Side-chain substitutions in an antibody Fv against methylmalonyl-CoA mutase

A helix that mixes hydrophobic and polar side chains poses a double problem: a binder must cover the former while leaving the latter a partner or access to water. Such a helix and its neighbouring loops form this site on Urinicoccus methylmalonyl-CoA mutase, whose sequence here may represent a single domain. All structures and binding outcomes come from computation rather than measurement.

Target: MVPIRILVAKPGMDEHDRGARILSYRFREAGMEVIYTGLKQSPAQIVAAVLQEDVDALGISILSGDSKKLLSEILSLLKEKDLFEDLLVFAGGIIDEKDLPALKEQGLAQAFPPGTDLNDVILFVDQHIKIDKE

Starting Fv: VH: EVQLAESGGGLVQPGGSLRLSCAASGFTLSEYWMHWVRQVTGNGLEWVSTINTRGVTGYSDSVKGRFTVSRENAKNALFLQINGLRAGDTAVYYCARPIDRGPAPFDLWGRGTLVTVSS VL: DIQMTQSPSSLSASLGDRVTITCRASQTVYNYLNWYQQKPGKAPKLLIYGASSLQIGVPSRFSGSGSGTDFTLTISSLQPEDFATYYCQQTYQVPKYTFGQGTRLEIK

Structure prediction before any mutation:
Amino acid sequence: MVPIRILVAKPGMDEHDRGARILSYRFREAGMEVIYTGLKQSPAQIVAAVLQEDVDALGISILSGDSKKLLSEILSLLKEKDLFEDLLVFAGGIIDEKDLPALKEQGLAQAFPPGTDLNDVILFVDQHIKIDKE
Amino acid sequence: EVQLAESGGGLVQPGGSLRLSCAASGFTLSEYWMHWVRQVTGNGLEWVSTINTRGVTGYSDSVKGRFTVSRENAKNALFLQINGLRAGDTAVYYCARPIDRGPAPFDLWGRGTLVTVSS
Amino acid sequence: DIQMTQSPSSLSASLGDRVTITCRASQTVYNYLNWYQQKPGKAPKLLIYGASSLQIGVPSRFSGSGSGTDFTLTISSLQPEDFATYYCQQTYQVPKYTFGQGTRLEIK
């Protein structure tokens, strides 16, 4: 069984990386392969990494900055590059609830607020990645 | 024959503990996501706990910290340790298996085991 | 968390009637919506999964429709064995596999 590959990314100027590092560790503990981009990635850099690393999922961590703008830009670029067919995109952190319907229309699978039990995030990812991949 | 059989229910005092068991036959339990669901008499169904094929566990908020789901592959069995029991935990407890190797829907159910917490 | 609300809570209908039961999710669950039937003293039985897919062995008079937040279970011609309580369940927001509160169907 090929492990699930996840890109964990922090866009913009957000310097809060503890949650992303903990989540990355928890995914690895669950048997997934994790690529963590590090801080301050542009939407274009994140999308390039998705393509280059051939990942099954993209987890976007945002604790400060304009989350709707950054997420919307990433989602638009993913659509432009035709990358959604085999990619699960989720987000964690501070995301205004009023923005979620539009972001989900753009292809965001789920947003997880701060303090979410990380097991719930892992279970969500494990459910929504196609099992029949070789 | 593919089936699930729950056991371990009974009458217990508030604050007490029980260990519920769910024996699987006709399939390998560890190859499936497994769930516990409970039902208060005359009321609806409430999801309680899940363990997936990787061993990652999830719990409803009402039981988190008090209940622990586990499985023992050698016994082909699922368990639910239920601690700190309250009147609100009185219910029939079902184990459930999904239709396939995914987490849902819940296709195979046991007959349930009754837990009664005295008031 | 996603809340599931069924309507009605109970109803009575005559044999041969067309019965509809609705289920509303507080957030989109896409097509991750299942329907179960439960008869007194028995475990739930899966009827419909993925909003509209009929489980093997379930009579064709049962059908499901809807997506997103609004879903319907239909029984096209009510039979005596359809006396039961019906539950919807969302399975999109795991692990919280939220059930509706149930709809009790009485045949009279």
């Amino acid at each position: 069984m090929v492990p699930i590959r996840i890109l964990v990314a922090k866009p913009g100027m957000d310097e809060h990386d503890r949650g992303a590092r903990i989540l990355s560790y928890r995914f690895r503990e669950a048997g997934m392969e994790v690529i963590y981009t590090g801080l301050k990635q542009s939407p274009a850099q994140i999308v390039a990494a998705v393509l280059q690393e051939d990942v099954d999922a993209l987890g976007i961590s945002i604790l400060s900055g304009d989350s709707k703008k950054l997420l919307s830009e990433i989602l638009s670029l993913l659509k432009e590059k035709d990358l959604f067919e085999d990619l699960l995109v989720f987000a964690g952190g501070i995301i205004d609830e009023k923005d979620l319907p539009a972001l989900k229309e753009q292809g965001l699978a789920q947003a997880f607020p701060p303090g979410t039990d990380l097991n719930d995030v892992i279970l969500f990812v494990d459910q929504h990645i196609k099992i029949d991949k070789e | 024959e593919v089936q699930l059989a729950e056991s371990g229910g009974g009458l217990v005092q508030p604050g007490g503990s029980l260990r519920l068991s769910c024996a699987a036959s006709g399939f390998t339990l560890s190859e499936y996501w497994m769930h516990w669901v409970r039902q208060v008499t005359g009321n609806g169904l409430e999801w309680v706990s899940t363990i997936n094929t990787r061993g990652v566990t999830g719990y409803s908020d009402s039981v988190k910290g008090r209940f622990t789901v586990s499985r023992e592959n050698a016994k082909n069995a699922l368990f639910l340790q239920i601690n700190g029991l309250r009147a609100g935990d009185t219910a029939v407890y079902y184990c459930a298996r999904p239709i396939d190797r995914g987490p849902a829907p819940f296709d195979l159910w046991g007959r349930g085991t009754l837990v009664t917490v005295s008031s | 968390d996603i809340q599931m609300t069924q309507s009605p809570s109970s109803l009575s209908a005559s044999l041969g009637d067309r019965v509809t039961i609705t289920c509303r999710a507080s957030q989109t669950v896409y097509n991750y919506l299942n329907w179960y039937q439960q008869k007194p003293g028995k475990a739930p039985k899966l009827l419909i999964y993925g909003a509209s897919s009929l489980q093997i062995g379930v009579p064709s008079r049962f059908s499901g429709s809807g997506s997103g937040t609004d879903f319907t279970l239909t029984i096209s011609s009510l039979q005596p064995e359809d006396f039961a309580t019906y539950y919807c369940q969302q399975t999109y927001q795991v692990p919280k596999y939220t059930f509706g509160q149930g709809t009790r169907l009485e045949i009279k």

Numbering is sequential along each chain. H: and L: mark the antibody's heavy and light chains, and target residues have no prefix.

Initially, H:Trp33, H:Asn52 and H:Val56 surround Leu123, while H:Arg54 forms a salt bridge with Asp126. CDR-L3 lies along the same helix, from Asp120 to His128. Each candidate is made from, and compared with, the best design so far.

The L:Y92L candidate's predicted affinity decreases. In CDR-L3, L:Tyr92 rests against Phe124 and His128, hydrogen-bonds to the Ala109 backbone, and uses its own backbone to bond with His128. Leucine only grazes Gln127 and His128, and a new bond from L:Tyr97 to Gln127 apparently cannot compensate.

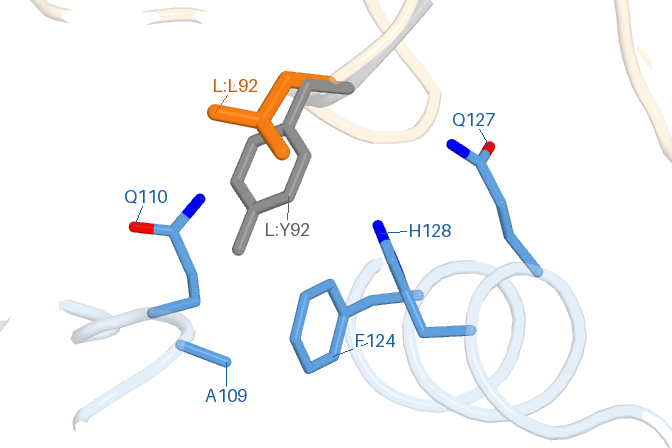
L:Y92L near Ala109, Phe124 and His128, with the old side chain gray, the new one orange and target residues blue. The close-ups each come from a single predicted structure, whose polar contacts are dashed; the text counts only contacts that most of the models share.

L:Y92N is predicted to reduce binding. Asparagine retains only a faint contact with His128, although L:Tyr97 again bonds to Gln127. This short polar side chain probably can neither reach Ala109 nor cover Phe124.

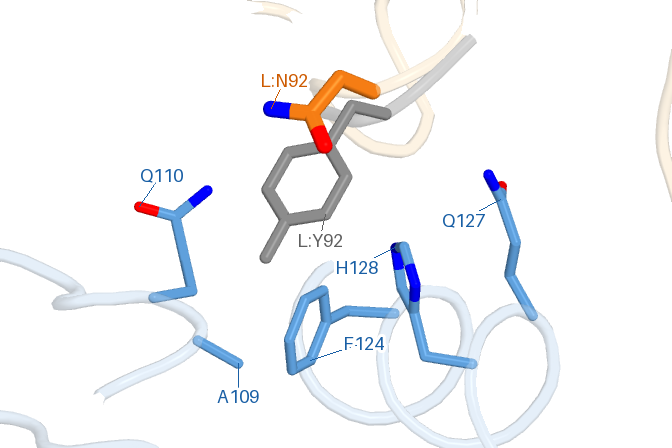
L:Y92N with Ala109, Phe124 and His128.

With L:Y92F, modelled binding drops. Phenylalanine preserves the ring packing and the backbone bond to His128, but has no hydroxyl to offer Ala109. That missing bond is the likely cost in this design.

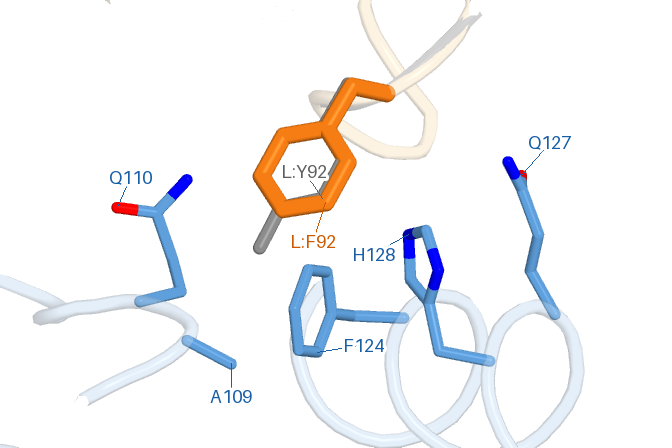
L:Y92F beside Ala109, Phe124 and His128.

The H:P103F candidate's computed affinity falls sharply. H:Pro103 in CDR-H3 lies against Gln127. Phenylalanine touches both Gln127 and His128, but the backbone bond from L:Thr91 to Gln127 disappears. The larger ring, or the loss of proline's rigidity, may disturb how the loops meet the helix.

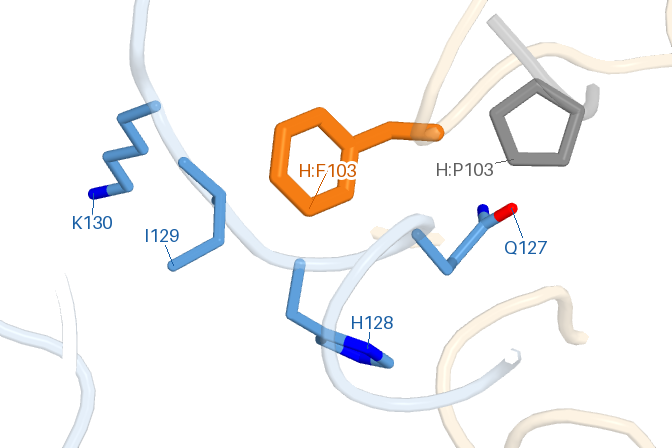
H:P103F near Gln127 and His128, with the old binder laid onto the new pose.

L:Y32F has essentially no predicted effect and is not retained. Either ring at this CDR-L1 position packs against His128, suggesting that the hydroxyl contributes little.

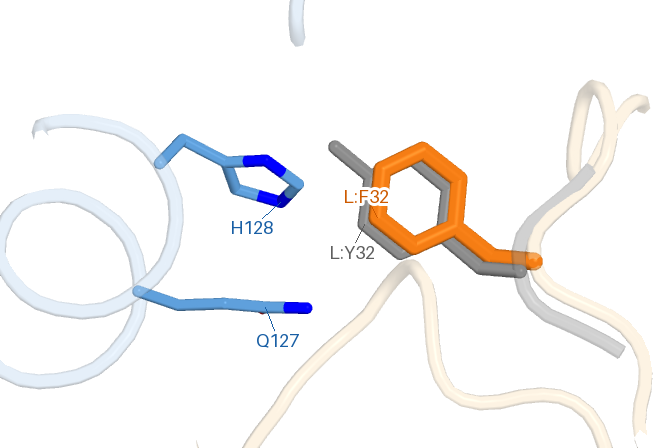
L:Y32F with Gln127 and His128.

With L:V94T, binding rises in the model. L:Val94 in CDR-L3 contacts Phe124 and Gln127. Threonine keeps both contacts, adds Leu123 and hydrogen-bonds to Gln127. Its valine-like shape and added hydroxyl plausibly suit this boundary between hydrophobic and polar surface. This candidate becomes the best design so far.

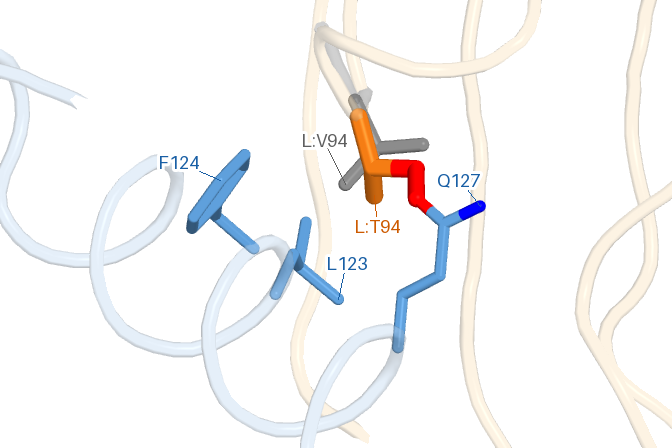
L:V94T among Leu123, Phe124 and Gln127.

The L:Y92Q candidate's predicted affinity declines. Glutamine reproduces tyrosine's hydrogen bonds to Ala109 and His128, but not its packing against Phe124 and His128. Polar contacts alone therefore appear insufficient here.

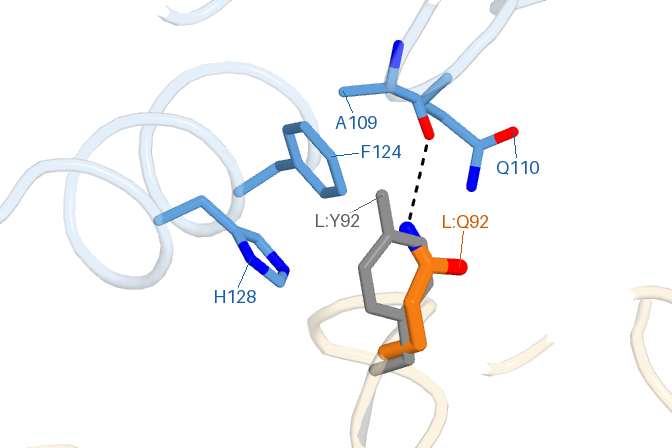
L:Y92Q near Ala109, Phe124 and His128.

L:Y30E is expected to weaken binding. L:Tyr30 in CDR-L1 brushes Lys104, Leu108 and Ala109, whereas glutamate makes no lasting contact, even with the positively charged lysine. L:Thr94 gains a backbone bond to Gln127, so the contacts explain the loss poorly, though the ring's light coverage may matter.

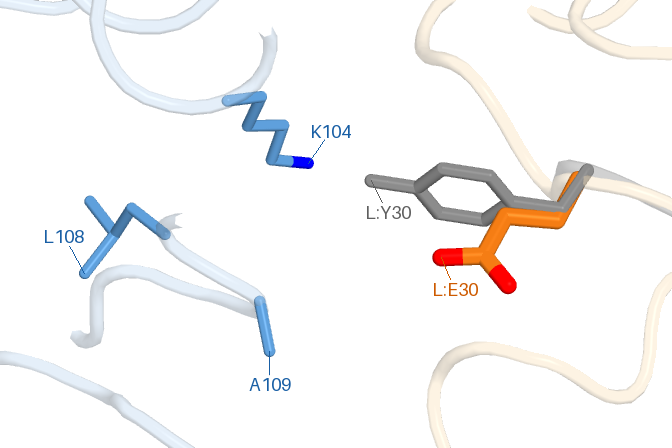
L:Y30E with Lys104, Leu108 and Ala109.

With L:P95S, modelled binding holds steady. L:Pro95 in CDR-L3 sits against Asp120 and Leu123. Serine gives up Leu123 but stays against Asp120 and hydrogen-bonds to it, while L:Thr94 loses its packing with Phe124 and Gln127. The changes may roughly cancel, and proline stays.

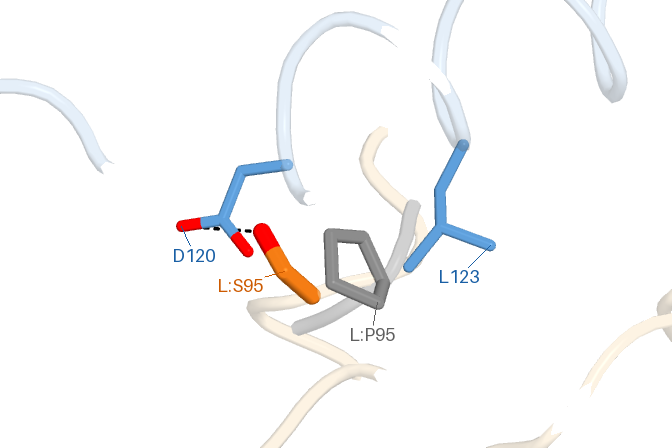
L:P95S beside Asp120 and Leu123.

Repeated in the design carrying L:Thr94, L:Y92F leaves predicted affinity about the same. As before, the ring contacts and backbone bond survive while the Ala109 bond is lost. The contacts do not explain the differing outcomes, so the hydroxyl's value is uncertain. Tyrosine is kept.

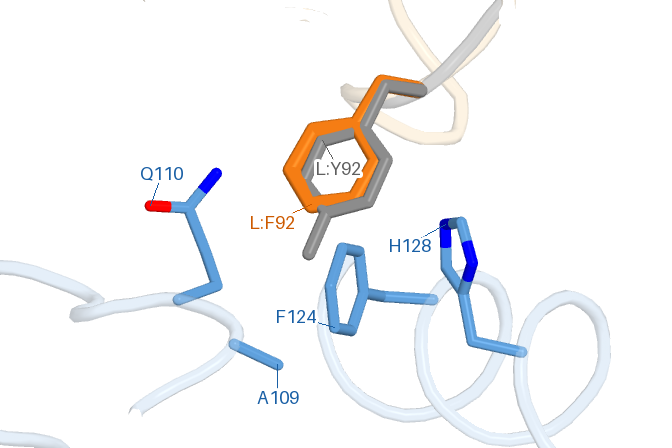
L:Y92F with Ala109, Phe124 and His128.

H:D100G is predicted to enhance binding. Neither aspartate nor glycine at this CDR-H3 position contacts the target consistently. However, neighbouring H:Arg101 now bonds to the Ile129 backbone and lies against Asp132, while H:Pro103 leaves Gln127 and H:Lys64 loses a salt bridge with Asp120. Glycine may let the loop settle differently, or removing a negative charge may help near an acidic surface. The substitution joins L:V94T in the best design so far.

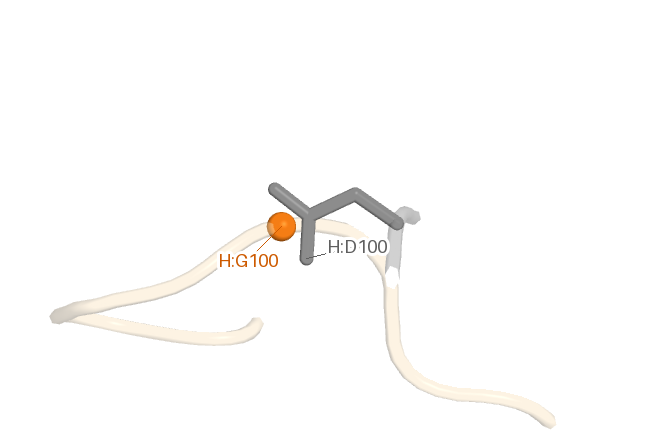
H:D100G, with the old binder laid onto the new pose and no target residue close enough to draw.

With H:R101S, computed binding is maintained. Serine loses arginine's contacts with Ile129 and Asp132, and L:Tyr32 leaves His128, but H:Pro103 settles against Gln127 and His128. The arginine contacts thus seem replaceable and may not account for the preceding gain. The candidate is not carried forward.

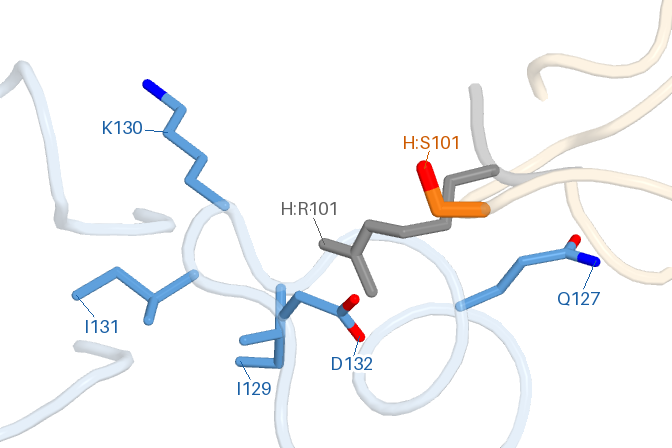
H:R101S near Ile129 and Asp132.

The L:T94F candidate's predicted affinity decreases greatly. In the current design, L:Thr94 packs against Leu123, Phe124 and Gln127, and its hydrogen bond goes to His128. Phenylalanine keeps only Leu123. H:Arg101 also loses its contacts and H:Arg54 leaves Met32, although H:Lys64 regains Asp120 and H:Pro103 regains Gln127. The ring is probably too bulky for a space that accommodates valine or threonine.

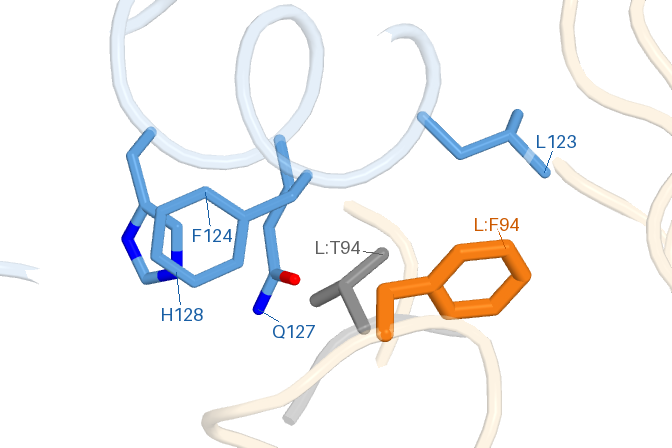
L:T94F among Leu123, Phe124, Gln127 and His128.

L:P95L brings a large predicted loss of binding. Leucine touches Asp120 and Leu123 just as proline does, but contacts shift elsewhere. H:Arg101 and L:Tyr32 disengage, while H:Arg54 gains packing with Ala30, H:Lys64 pairs with Asp120 and H:Pro103 meets Gln127. Since serine was tolerated earlier, excess bulk is a likelier cause than the loss of proline's ring.

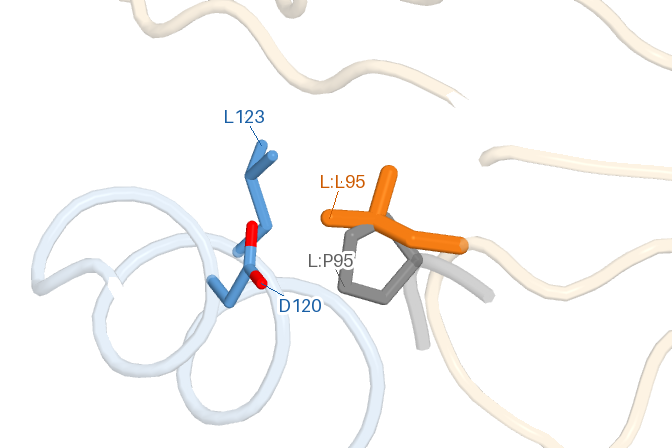
L:P95L with Asp120 and Leu123.

With L:P95E, modelled binding drops steeply. No reliable pose emerges, so glutamate's contacts cannot be assigned. Replacing proline here would put a longer, negatively charged side chain near Asp120 and Asp117, possibly adding repulsion to crowding.

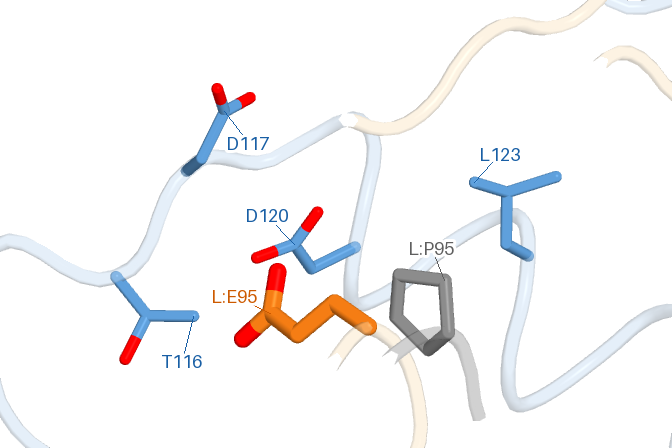
L:P95E near Asp117, Asp120 and Leu123, with the variant laid onto the earlier design's pose.

The L:T91Y candidate's computed affinity decreases. By this stage, L:Thr91 in CDR-L3 only skims His128. Tyrosine bonds to Gln127 through its backbone and H:Pro103 returns to Gln127, but H:Arg101 loses its contacts and L:Thr94 leaves Phe124. The ring adds no packing of its own and may displace its neighbours.

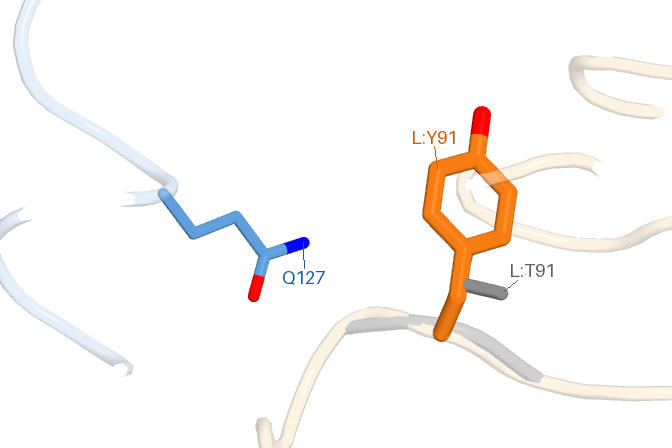
L:T91Y beside Gln127.

L:Y32A is predicted to reduce binding. Alanine loses tyrosine's contact with His128, H:Arg101 disengages, and L:Thr94 leaves Phe124. New bonds from L:Gln93 to Gln110 and from the L:Thr94 backbone to Gln127, with renewed H:Pro103 packing, do not make up the difference. Given the earlier tolerance of phenylalanine, the ring appears to be what matters.

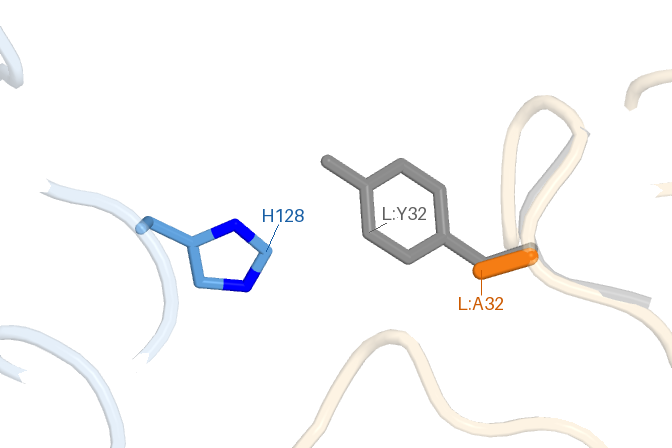
L:Y32A with His128.

The best design overall combines L:V94T and H:D100G. It is predicted to bind far better than the starting Fv, and its interface is modelled with confidence.

Final Fv: VH: EVQLAESGGGLVQPGGSLRLSCAASGFTLSEYWMHWVRQVTGNGLEWVSTINTRGVTGYSDSVKGRFTVSRENAKNALFLQINGLRAGDTAVYYCARPIGRGPAPFDLWGRGTLVTVSS VL: DIQMTQSPSSLSASLGDRVTITCRASQTVYNYLNWYQQKPGKAPKLLIYGASSLQIGVPSRFSGSGSGTDFTLTISSLQPEDFATYYCQQTYQTPKYTFGQGTRLEIK

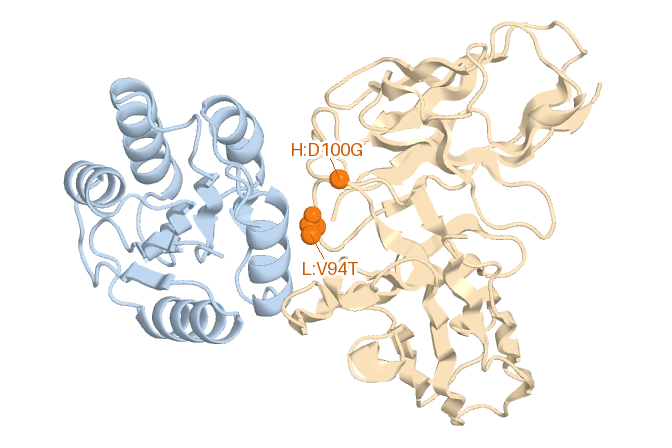
The final complex, with the target pale blue, the binder pale orange and side chains that differ from the start as orange spheres.

For this target, the predictions favor close coverage of the helix from Asn119 to His128. On the heavy-chain side, H:Trp33, H:Asn52 and H:Val56 cover Leu123, H:Asn52 and H:Arg54 engage Asp126, the H:Thr57 backbone bonds to Asn119, and H:Lys64 pairs with Asp117. These positions were not varied, so their importance is inferred from contacts alone. In CDR-H3, glycine is favored over aspartate at H:100, while H:101 accepts arginine or serine.

On the light-chain side, the predictions favor aromatic rings at L:92 and L:32 against His128, with the former also covering Phe124 and tyrosine the safer choice there. L:94 does best with threonine, which is small enough to fit and able to hydrogen-bond, and L:95 calls for a compact residue such as proline or serine. They argue against large rings at L:91, L:94 and H:103, leucine or glutamate at L:95, and replacing the tyrosine at L:30 with glutamate.